The starting design was an antibody Fv modelled against CTP pyrophosphohydrolase, with its heavy chain over a target loop and its light chain reaching across to the C-terminal tail. All structures and binding outcomes here were computed, and none was tested by experiment.

Target sequence: MTEDTRIRMKFKPKRIFQMRVAGIAFRDGHVLVHRATHEKFWSFPGGRAEMGEQSQETLAREMVEELGVEAKVGRLLWVVENFFHYEGKDWHELGFYYLMELPEIFPFHEENIVHRMQDGKHPLEFRWARATTESLTQLDIPPYFIAGQIENLPASVQHVVWDDRNLDDK

Starting design: VH: EVQLVQSGAEVKKPGSSVKVSCKASGYTFTSYYMSWVRQAPGQGLEWMGEIDLYDGFTYYAQKFQGRVTITADESTSTAYMELSSLRSEDTAVYYCARESTETPALDYWGQGTLVTVSS VL: NFMLTQPHSVSESPGKTVTISCTRSSGSILYSVIQWYQQRPGSAPTTVIYRNTNRPSGVPDRFSGSIDSSSNSASLTISGLKTEDEADYYCQSSRSYQNLKVFGGGTKLTVL

The predicted pose of the binder on its target:
């Protein structure tokens, strides 16, 4: 029986650490985003890193699992220390955000859901969103700083500390 | 046609509790969020909390944490809000309101339930 | 925590344009997804704008929403004012990621 090797640790009371790797894919002035259909916000596709796995390998594996395609993993854009409250828990997330390219056979549409899949009990849906600060802001995509940089990506990897718990004070 | 029908007006004494119901019809109950919002006479809207009916998780505004309990009964498509330790300041109209994940906004509202707290 | 500040009241003549502001007290307005609700006396509110700028089906295009990050505010603009637009208007911030909602204090619109 396979051991769960996902990098996620639980601490009392209701605190979680995890390592997540996500990809930023551009096509026709749009970026690919997804959500579980019960969620009110969107996020960049990705998943949890596994023990012993390099972060590029995580992204490639997750894109095969979620999209059924081999993504070409590009440069690292952000390494994020991400602090947020979600589903009654306090999350401490180490996030790696890569540029990636998807094969041309992966569908594109300006407005419609282009892909669906079942991730355990959670149906996921995927769409292309205009790659503008305005579009991403209205889709409520955490971490929120990405929307401000989507039109002018960093030239070299940036380390970001993003603390959602203190947004009301900044 | 989406409808949210709430229980009738109530008069309560300080220190007691009230439980308001909100029966939903015309849509798949578990595919949406349900919020509770109150409005004191002559005052603005105040969000109290919500329940994600997909997984049953509840979220409360800090002001009401510890006094409000939001629940639901899937079999009757009914949401409930219970507010305890009532004070005269809790006199208000209490609304349930549905939230779609496709158009995140409180898109359908119940008719409101007046709760009067007086000694 | 933050507040959303709206003018207590605004008034304008039929056929004219009015703008109702909604200013976030701390933190960036860009960390909010803004809805606008209309409430007539004795009625439950109805949505006129969601996700900053979008209109639900059935809402006339003379209602529009906007965000101004330099003033840290959202605005509801109603052009071609009609007497039926007389109502209370509330902005509301969502952070769906954290399941947090905050209402503005409300603005009474009088159409003179």
């Amino acid at each position: 029986m396979t051991e769960d090797t996902r990098i996620r640790m639980k601490f009392k009371p209701k605190r979680i650490f995890q390592m997540r790797v996500a990809g930023i894919a551009f096509r026709d002035g749009h970026v690919l985003v997804h959500r579980a259909t019960h969620e009110k916000f969107w996020s960049f596709p990705g998943g949890r890193a596994e023990m012993g796995e390099q972060s590029q390998e995580t992204l490639a594996r997750e894109m095969v699992e979620e999209l059924g395609v081999e993504a070409k993993v590009g440069r690292l854009l952000w390494v994020v220390e991400n602090f947020f409250h979600y589903e009654g828990k306090d999350w401490h997330e180490l996030g790696f955000y890569y540029l990636m390219e998807l094969p041309e056979i992966f569908p594109f549409h300006e407005e419609n859901i282009v892909h669906r899949m079942q991730d355990g009990k959670h149906p996921l849906e995927f769409r292309w969103a205009r790659a503008t600060t305005e579009s991403l802001t209205q889709l409520d995509i955490p971490p929120y700083f990405i929307a401000g940089q989507i039109e002018n990506l960093p030239a070299s990897v940036q380390h970001v500390v993003w603390d959602d718990r203190n947004l009301d004070d900044k | 046609e989406v409808q949210l029908v709430q229980s009738g007006a109530e008069v309560k004494k300080p220190g007691s509790s009230v439980k308001v119901s909100c029966k939903a019809s015309g849509y798949t109950f578990t595919s949406y969020y349900m919020s509770w919002v109150r409005q004191a006479p002559g005052q603005g809207l105040e969000w109290m909390g919500e329940i994600d009916l997909y997984d049953g998780f509840t979220y409360y505004a800090q002001k009401f944490q510890g006094r409000v309990t939001i629940t639901a009964d899937e079999s009757t498509s009914t949401a409930y809000m219970e507010l305890s330790s009532l004070r005269s300041e809790d006199t208000a109209v209490y609304y349930c309101a549905r939230e779609s994940t496709e158009t995140p906004a409180l898109d359908y509202w119940g008719q409101g339930t007046l709760v009067t707290v007086s000694s | 925590n933050f507040m959303l500040t709206q003018p207590h009241s605004v008034s304008e003549s039929p056929g004219k344009t009015v703008t109702i502001s909604c200013t976030r007290s701390s933190g960036s307005i860009l960390y909010s997804v803004i809805q606008w609700y209309q409430q007539r006396p004795g009625s439950a509110p109805t949505t006129v704008i969601y996700r900053n700028t979008n209109r639900p089906s059935g809402v006339p295009d003379r209602f529009s929403g906007s965000i101004d990050s330099s003033s840290n505010s959202a605005s509801l603009t109603i052009s071609g004012l009609k007497t039926e637009d007389e109502a209370d208007y509330y902005c509301q911030s969502s952070r769906s990621y954290q399941n947090l909602k905050v209402f503005g204090g409300g603005t009474k619109l009088t159409v003179l």

Numbering is sequential along each chain. Antibody residues are marked heavy or light, and unmarked residues belong to the target.

Lys40 formed salt bridges with heavy Glu50 and heavy Glu99, while heavy Tyr33, heavy Tyr54 and heavy Thr101 lined the loop from Thr37 to Lys40. Light Tyr31 lay against Tyr144, Trp162 and Leu167, and light Tyr97 against Phe41, Phe84, Pro142 and Asp164. In the tail, Asp168 paired with light Arg24 and light Arg95.

## Round 1: heavy 54

Applied to the starting design, heavy Tyr54 to Glu strongly disfavored predicted binding. The tyrosine had rested on His38 and hydrogen-bonded to the Lys121 backbone, whereas the variant could not be placed reliably. A carboxylate was probably a poor substitute for the ring. The start remained the working design.

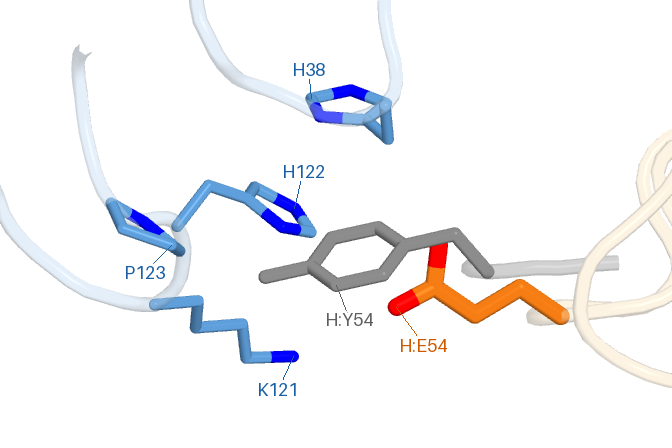
Heavy Tyr54 to Glu near His38 and Lys121, with the old side chain gray, the new one orange and target residues blue. Dashes in these pictures mark polar contacts in a single prediction; the discussion ignores those that don't recur across predictions.

## Round 2: light 30

Once light Leu30 to Thr was introduced, the modelled interaction weakened sharply. Both side chains only grazed Thr137, although light Arg51 lost its hydrogen bond to the Gln138 backbone. The local contacts did not explain so large an effect, and the leucine stayed.

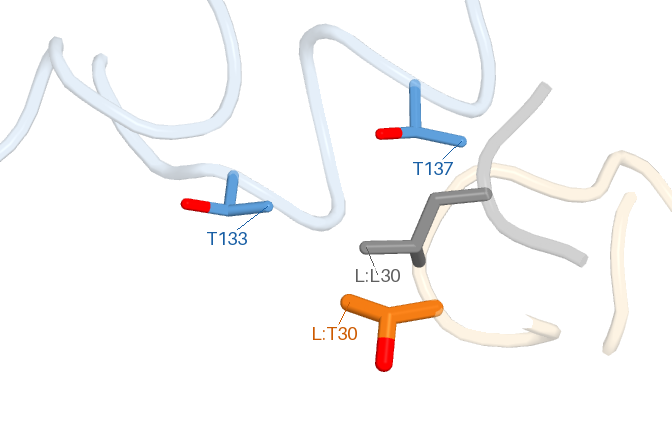
Light Leu30 to Thr beside Thr133 and Thr137.

## Round 3: light 101

The light Lys101 to Phe variant lost much predicted strength against the working design. The lysine had sat near the similarly charged Lys40, and the phenylalanine found no lasting target contact. Any relief of repulsion was apparently outweighed by something the contacts did not reveal. The replacement was dropped.

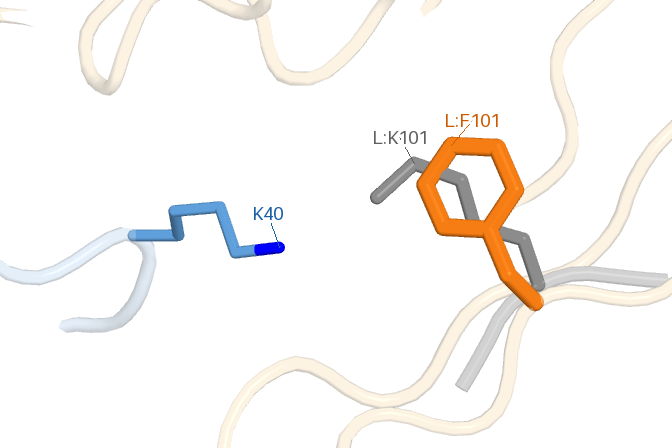
Light Lys101 to Phe near Lys40.

## Round 4: light 99

Light Asn99 to Trp was computed to be highly unfavorable for binding. The asparagine had only brushed Lys40. The tryptophan reached Tyr86, but light Phe2 left Asp168, light Tyr31 left Leu167, and light Arg51 lost its bond to the Gln138 backbone. The bulky ring may have displaced the light chain, and it was not kept.

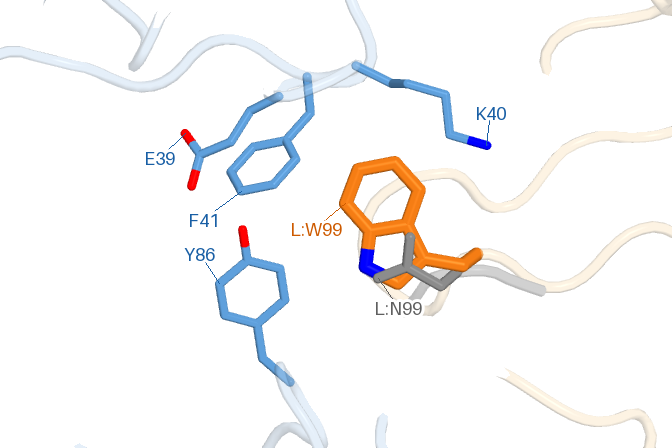
Light Asn99 to Trp with Lys40, Phe41 and Tyr86.

## Round 5: heavy 59, light 95 and 97

Applied together, heavy Tyr59 to His, light Arg95 to Pro and light Tyr97 to Asn strongly disfavored predicted binding. Heavy Tyr59 had scarcely met Glu87, but light Arg95 had engaged Tyr144 and Asp168, and light Tyr97 had covered the hydrophobic patch around Phe41. No dependable pose emerged, and the set was discarded. Lost charge pairing and aromatic packing were plausible causes, though neither was isolated.

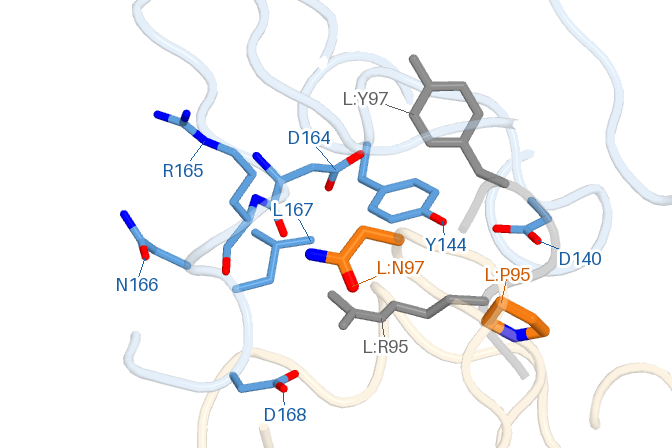
Light Tyr97 to Asn and light Arg95 to Pro, laid onto the earlier design's pose, near Tyr144, Asp164 and Asp168.

## Round 6: light 27

With light Gly27 to Tyr in place, the modelled interaction weakened greatly. A backbone-to-backbone hydrogen bond with Lys170 gave way to packing against Leu167. Glycine, which was retained, may have allowed a loop shape that larger residues adopt poorly.

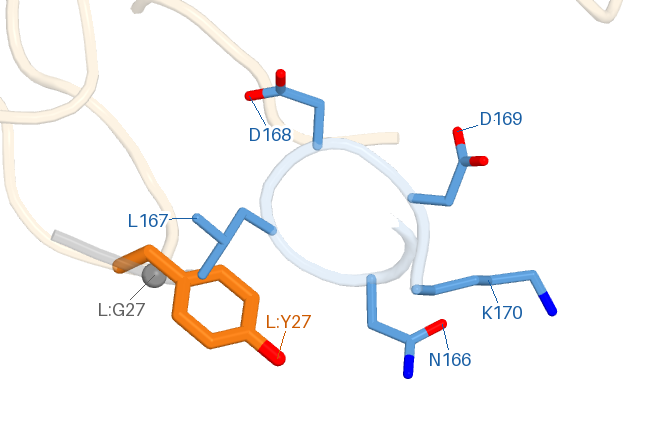
Light Gly27 to Tyr beside Leu167 and Lys170.

## Round 7: heavy 33 and 59, light 27

The variant combining heavy Tyr33 to Ala, heavy Tyr59 to Asn and light Gly27 to Asp fell far below the working design in predicted strength. Its placement was uncertain, and it was set aside. Alanine lacked the ring that had met Lys40 and the hydroxyl that had bonded to the His38 backbone, while aspartate added negative charge where light Gly27 had met the acidic tail. Either could have mattered, as could the more peripheral heavy Tyr59.

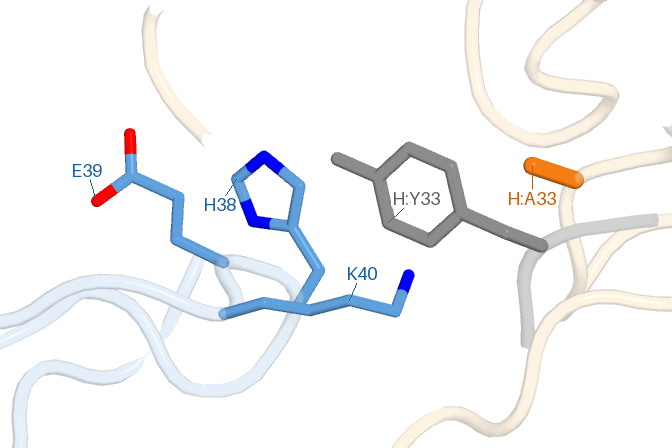
Heavy Tyr33 to Ala with His38, Glu39 and Lys40.

## Round 8: heavy 33 and 54, light 52

Heavy Tyr33 to Phe, heavy Tyr54 to Arg and light Asn52 to Thr were jointly very unfavorable for predicted binding. The tyrosines had hydrogen-bonded to the His38 and Lys121 backbones, while light Asn52 had only skimmed Thr137 and Gln138. Losing the hydroxyls may have loosened the heavy chain, but no trustworthy pose was available to show this. None was carried forward.

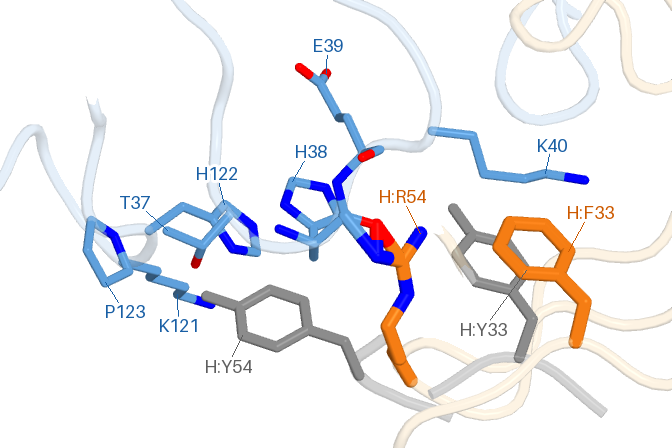
Heavy Tyr54 to Arg and heavy Tyr33 to Phe around His38, Lys40 and Lys121.

## Round 9: light 26

Applied to the working design, light Ser26 to Asn was roughly neutral for predicted binding. Both residues hydrogen-bonded to the Asp168 backbone, suggesting that either small polar side chain could serve. The serine stayed.

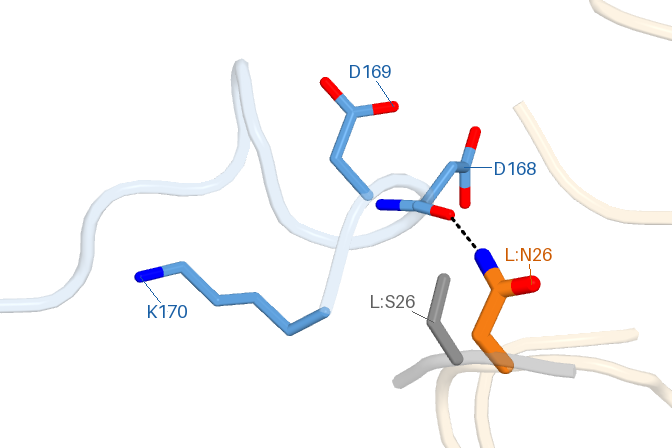
Light Ser26 to Asn beside Asp168, Asp169 and Lys170.

## Round 10: heavy 52

Once heavy Asp52 to Asn was introduced, the modelled interaction strengthened. A hydrogen bond to His38 dwindled to a glancing contact, heavy Tyr33 lost its bond to the His38 backbone, and heavy Asp55 came near the like-charged Glu39. These shifts did not explain the gain, though shedding negative charge near an acidic surface may have helped. This variant became the working design.

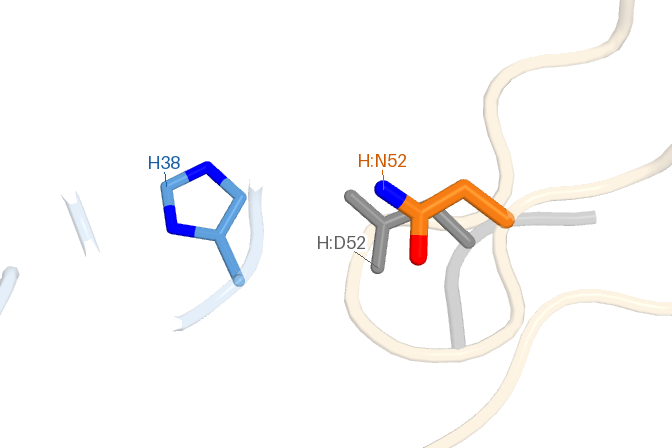
Heavy Asp52 to Asn beside His38.

## Round 11: heavy 101, light 26 and 97

The variant carrying heavy Thr101 to His, light Ser26 to His and light Tyr97 to Leu lost a great deal of predicted strength. Heavy His101 still bonded to Arg35 and Thr37, but lay on Thr37 instead of His38, Glu39 and Lys40. Light His26 kept the Asp168 bond and touched Asp169, and light Leu97 added Tyr86 to the existing hydrophobic contacts, while light Arg95 left Tyr144. Poorer coverage of the Lys40 loop was one possible cause. The set was not adopted.

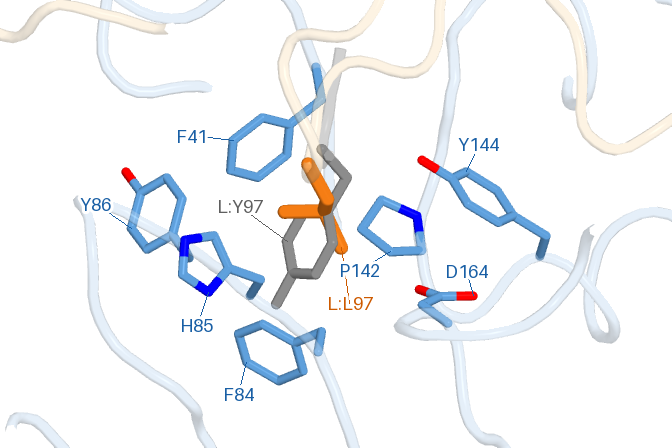
Light Tyr97 to Leu among Phe41, Phe84, Tyr86 and Pro142.

## Round 12: heavy 50, light 31 and 54

Heavy Glu50 to Thr, light Tyr31 to Ser and light Asn54 to Leu were together unfavorable for computed binding. The threonine gave up a salt bridge to Lys40, and the serine hardly reached Tyr144, where the tyrosine had also covered Trp162 and Leu167. Closer packing of light Leu54 against Gln138 and new hydrogen bonds elsewhere apparently did not compensate. The working design was unchanged.

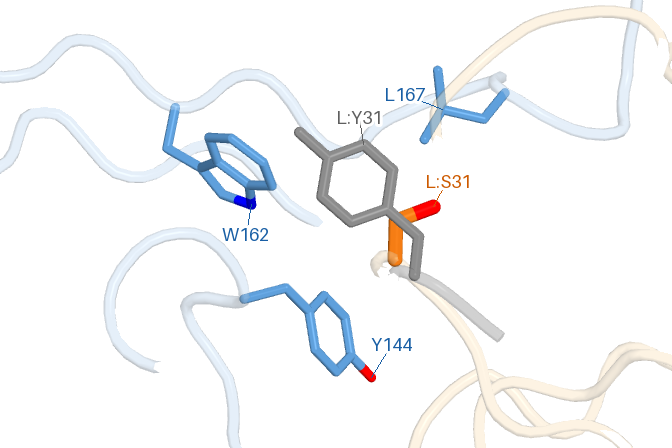
Light Tyr31 to Ser facing Tyr144, Trp162 and Leu167.

## Round 13: heavy 54 and 55, light 96

Applied to the working design, heavy Tyr54 to His, heavy Asp55 to Leu and light Ser96 to Tyr favored predicted binding. Heavy His54 stayed against His38, without the bond the tyrosine had by then made to His122. Heavy Leu55 joined it there, removing a negative charge near Glu39 and Glu87. Light Tyr96 kept the Lys40 contact and its backbone bond to Asp140, and traded the serine's side-chain bond for packing against Phe41 and Asp140. Reduced repulsion and broader packing could both have contributed, and all three replacements were carried forward.

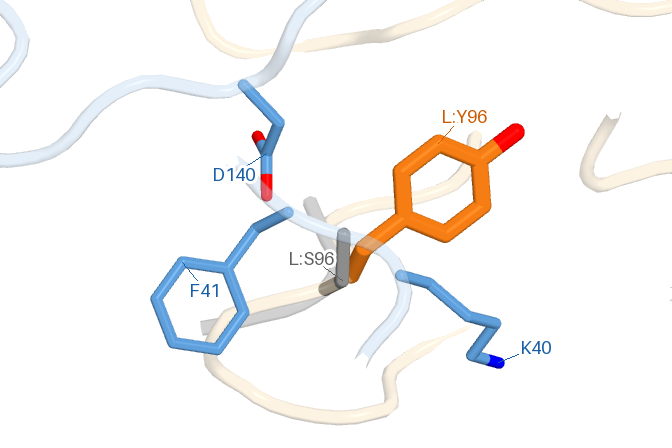
Light Ser96 to Tyr with Lys40, Phe41 and Asp140.

## Round 14: heavy 104

After heavy Pro104 to Gly was introduced, the modelled interaction weakened severely. The proline had pressed against Lys40, whereas glycine made no persistent contact. Light Arg51 gained bonds to the target backbone, but light Tyr97 left Tyr86 and light Gln98 lost a bond to His85. Proline probably supplied both packing and loop rigidity, and it was retained.

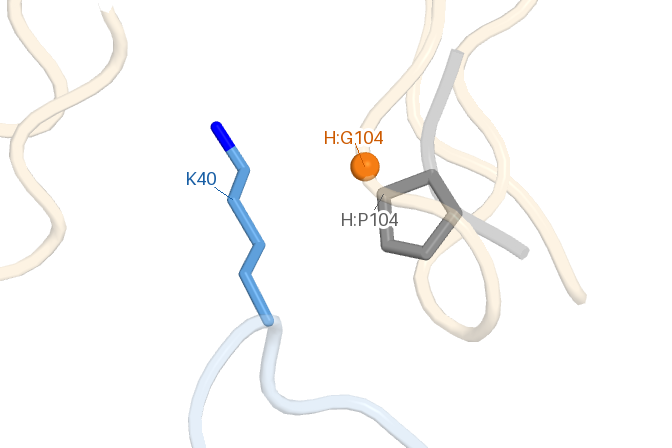
Heavy Pro104 to Gly beside Lys40.

## Round 15: light 51

The light Arg51 to Phe variant was predicted to bind far more weakly than the working design. The arginine had lain against Gln138, and the variant had no reliable placement. A rigid, nonpolar ring may have been ill suited to this polar site, so the arginine stayed.

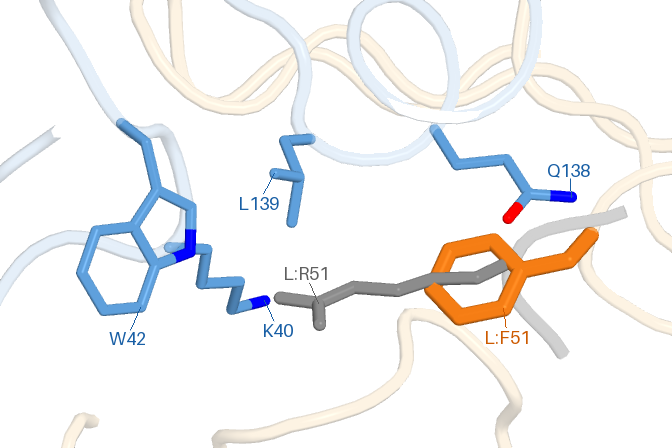
Light Arg51 to Phe near Lys40, Trp42 and Gln138.

## Round 16: light 32

Light Ser32 to Gly was favorable for predicted binding. Neither residue touched the target consistently. Light Tyr97, however, exchanged Phe84 and Tyr86 for Tyr144 and a hydrogen bond to Asp164, while light Arg95 lost a salt bridge to Asp164. The benefit was presumably indirect, perhaps from the light-chain loops settling differently, and the glycine was kept.

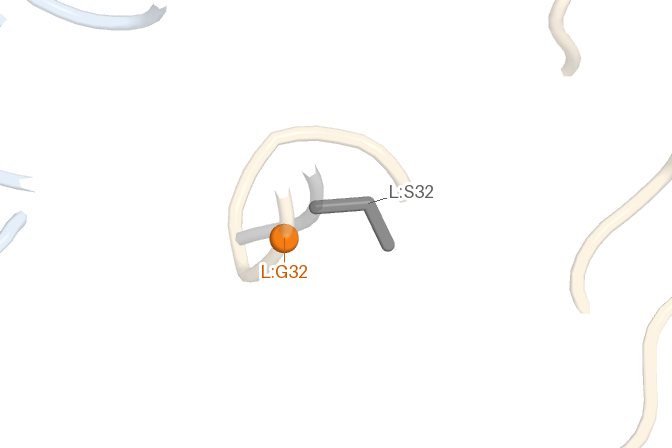
Light Ser32 to Gly, with no target residue close enough to be drawn.

## The resulting design

The best design carried heavy Asp52 to Asn, heavy Tyr54 to His, heavy Asp55 to Leu, light Ser32 to Gly and light Ser96 to Tyr. Its interface was confidently modelled, and its predicted binding was far better than that of the start.

Final design: VH: EVQLVQSGAEVKKPGSSVKVSCKASGYTFTSYYMSWVRQAPGQGLEWMGEINLHLGFTYYAQKFQGRVTITADESTSTAYMELSSLRSEDTAVYYCARESTETPALDYWGQGTLVTVSS VL: NFMLTQPHSVSESPGKTVTISCTRSSGSILYGVIQWYQQRPGSAPTTVIYRNTNRPSGVPDRFSGSIDSSSNSASLTISGLKTEDEADYYCQSSRYYQNLKVFGGGTKLTVL

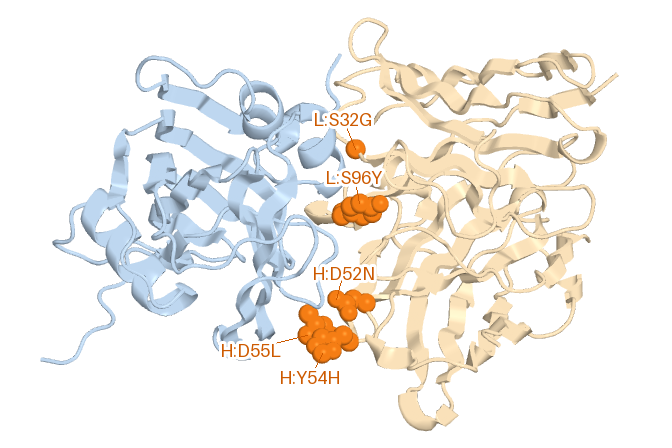
The whole final complex, with the target pale blue, the binder pale orange and side chains that differ from the start as orange spheres.

The predictions favored surrounding Lys40 with acidic partners at heavy 50 and 99 and close packing from heavy Tyr33, heavy Thr101, heavy Pro104 and light Tyr96. Near His38, they favored uncharged residues at heavy 52 and 55 and a ring at heavy 54. Aromatics at light 31 and 97 covered the hydrophobic surfaces around Trp162 and Phe41, arginines at light 24 and 95 paired with Asp168, and light Arg51 held Gln138. Several of these preferences rested only on contacts or grouped replacements.

Single replacements supported glycine at light 27 and 32, a small polar residue at light 26, and keeping light Leu30 and light Lys101 despite their unpromising contacts. The predictions argued against an acid at heavy 54, glycine at heavy 104, and bulky aromatics at light 27, 51, 99 or 101, even where the ring found a new contact.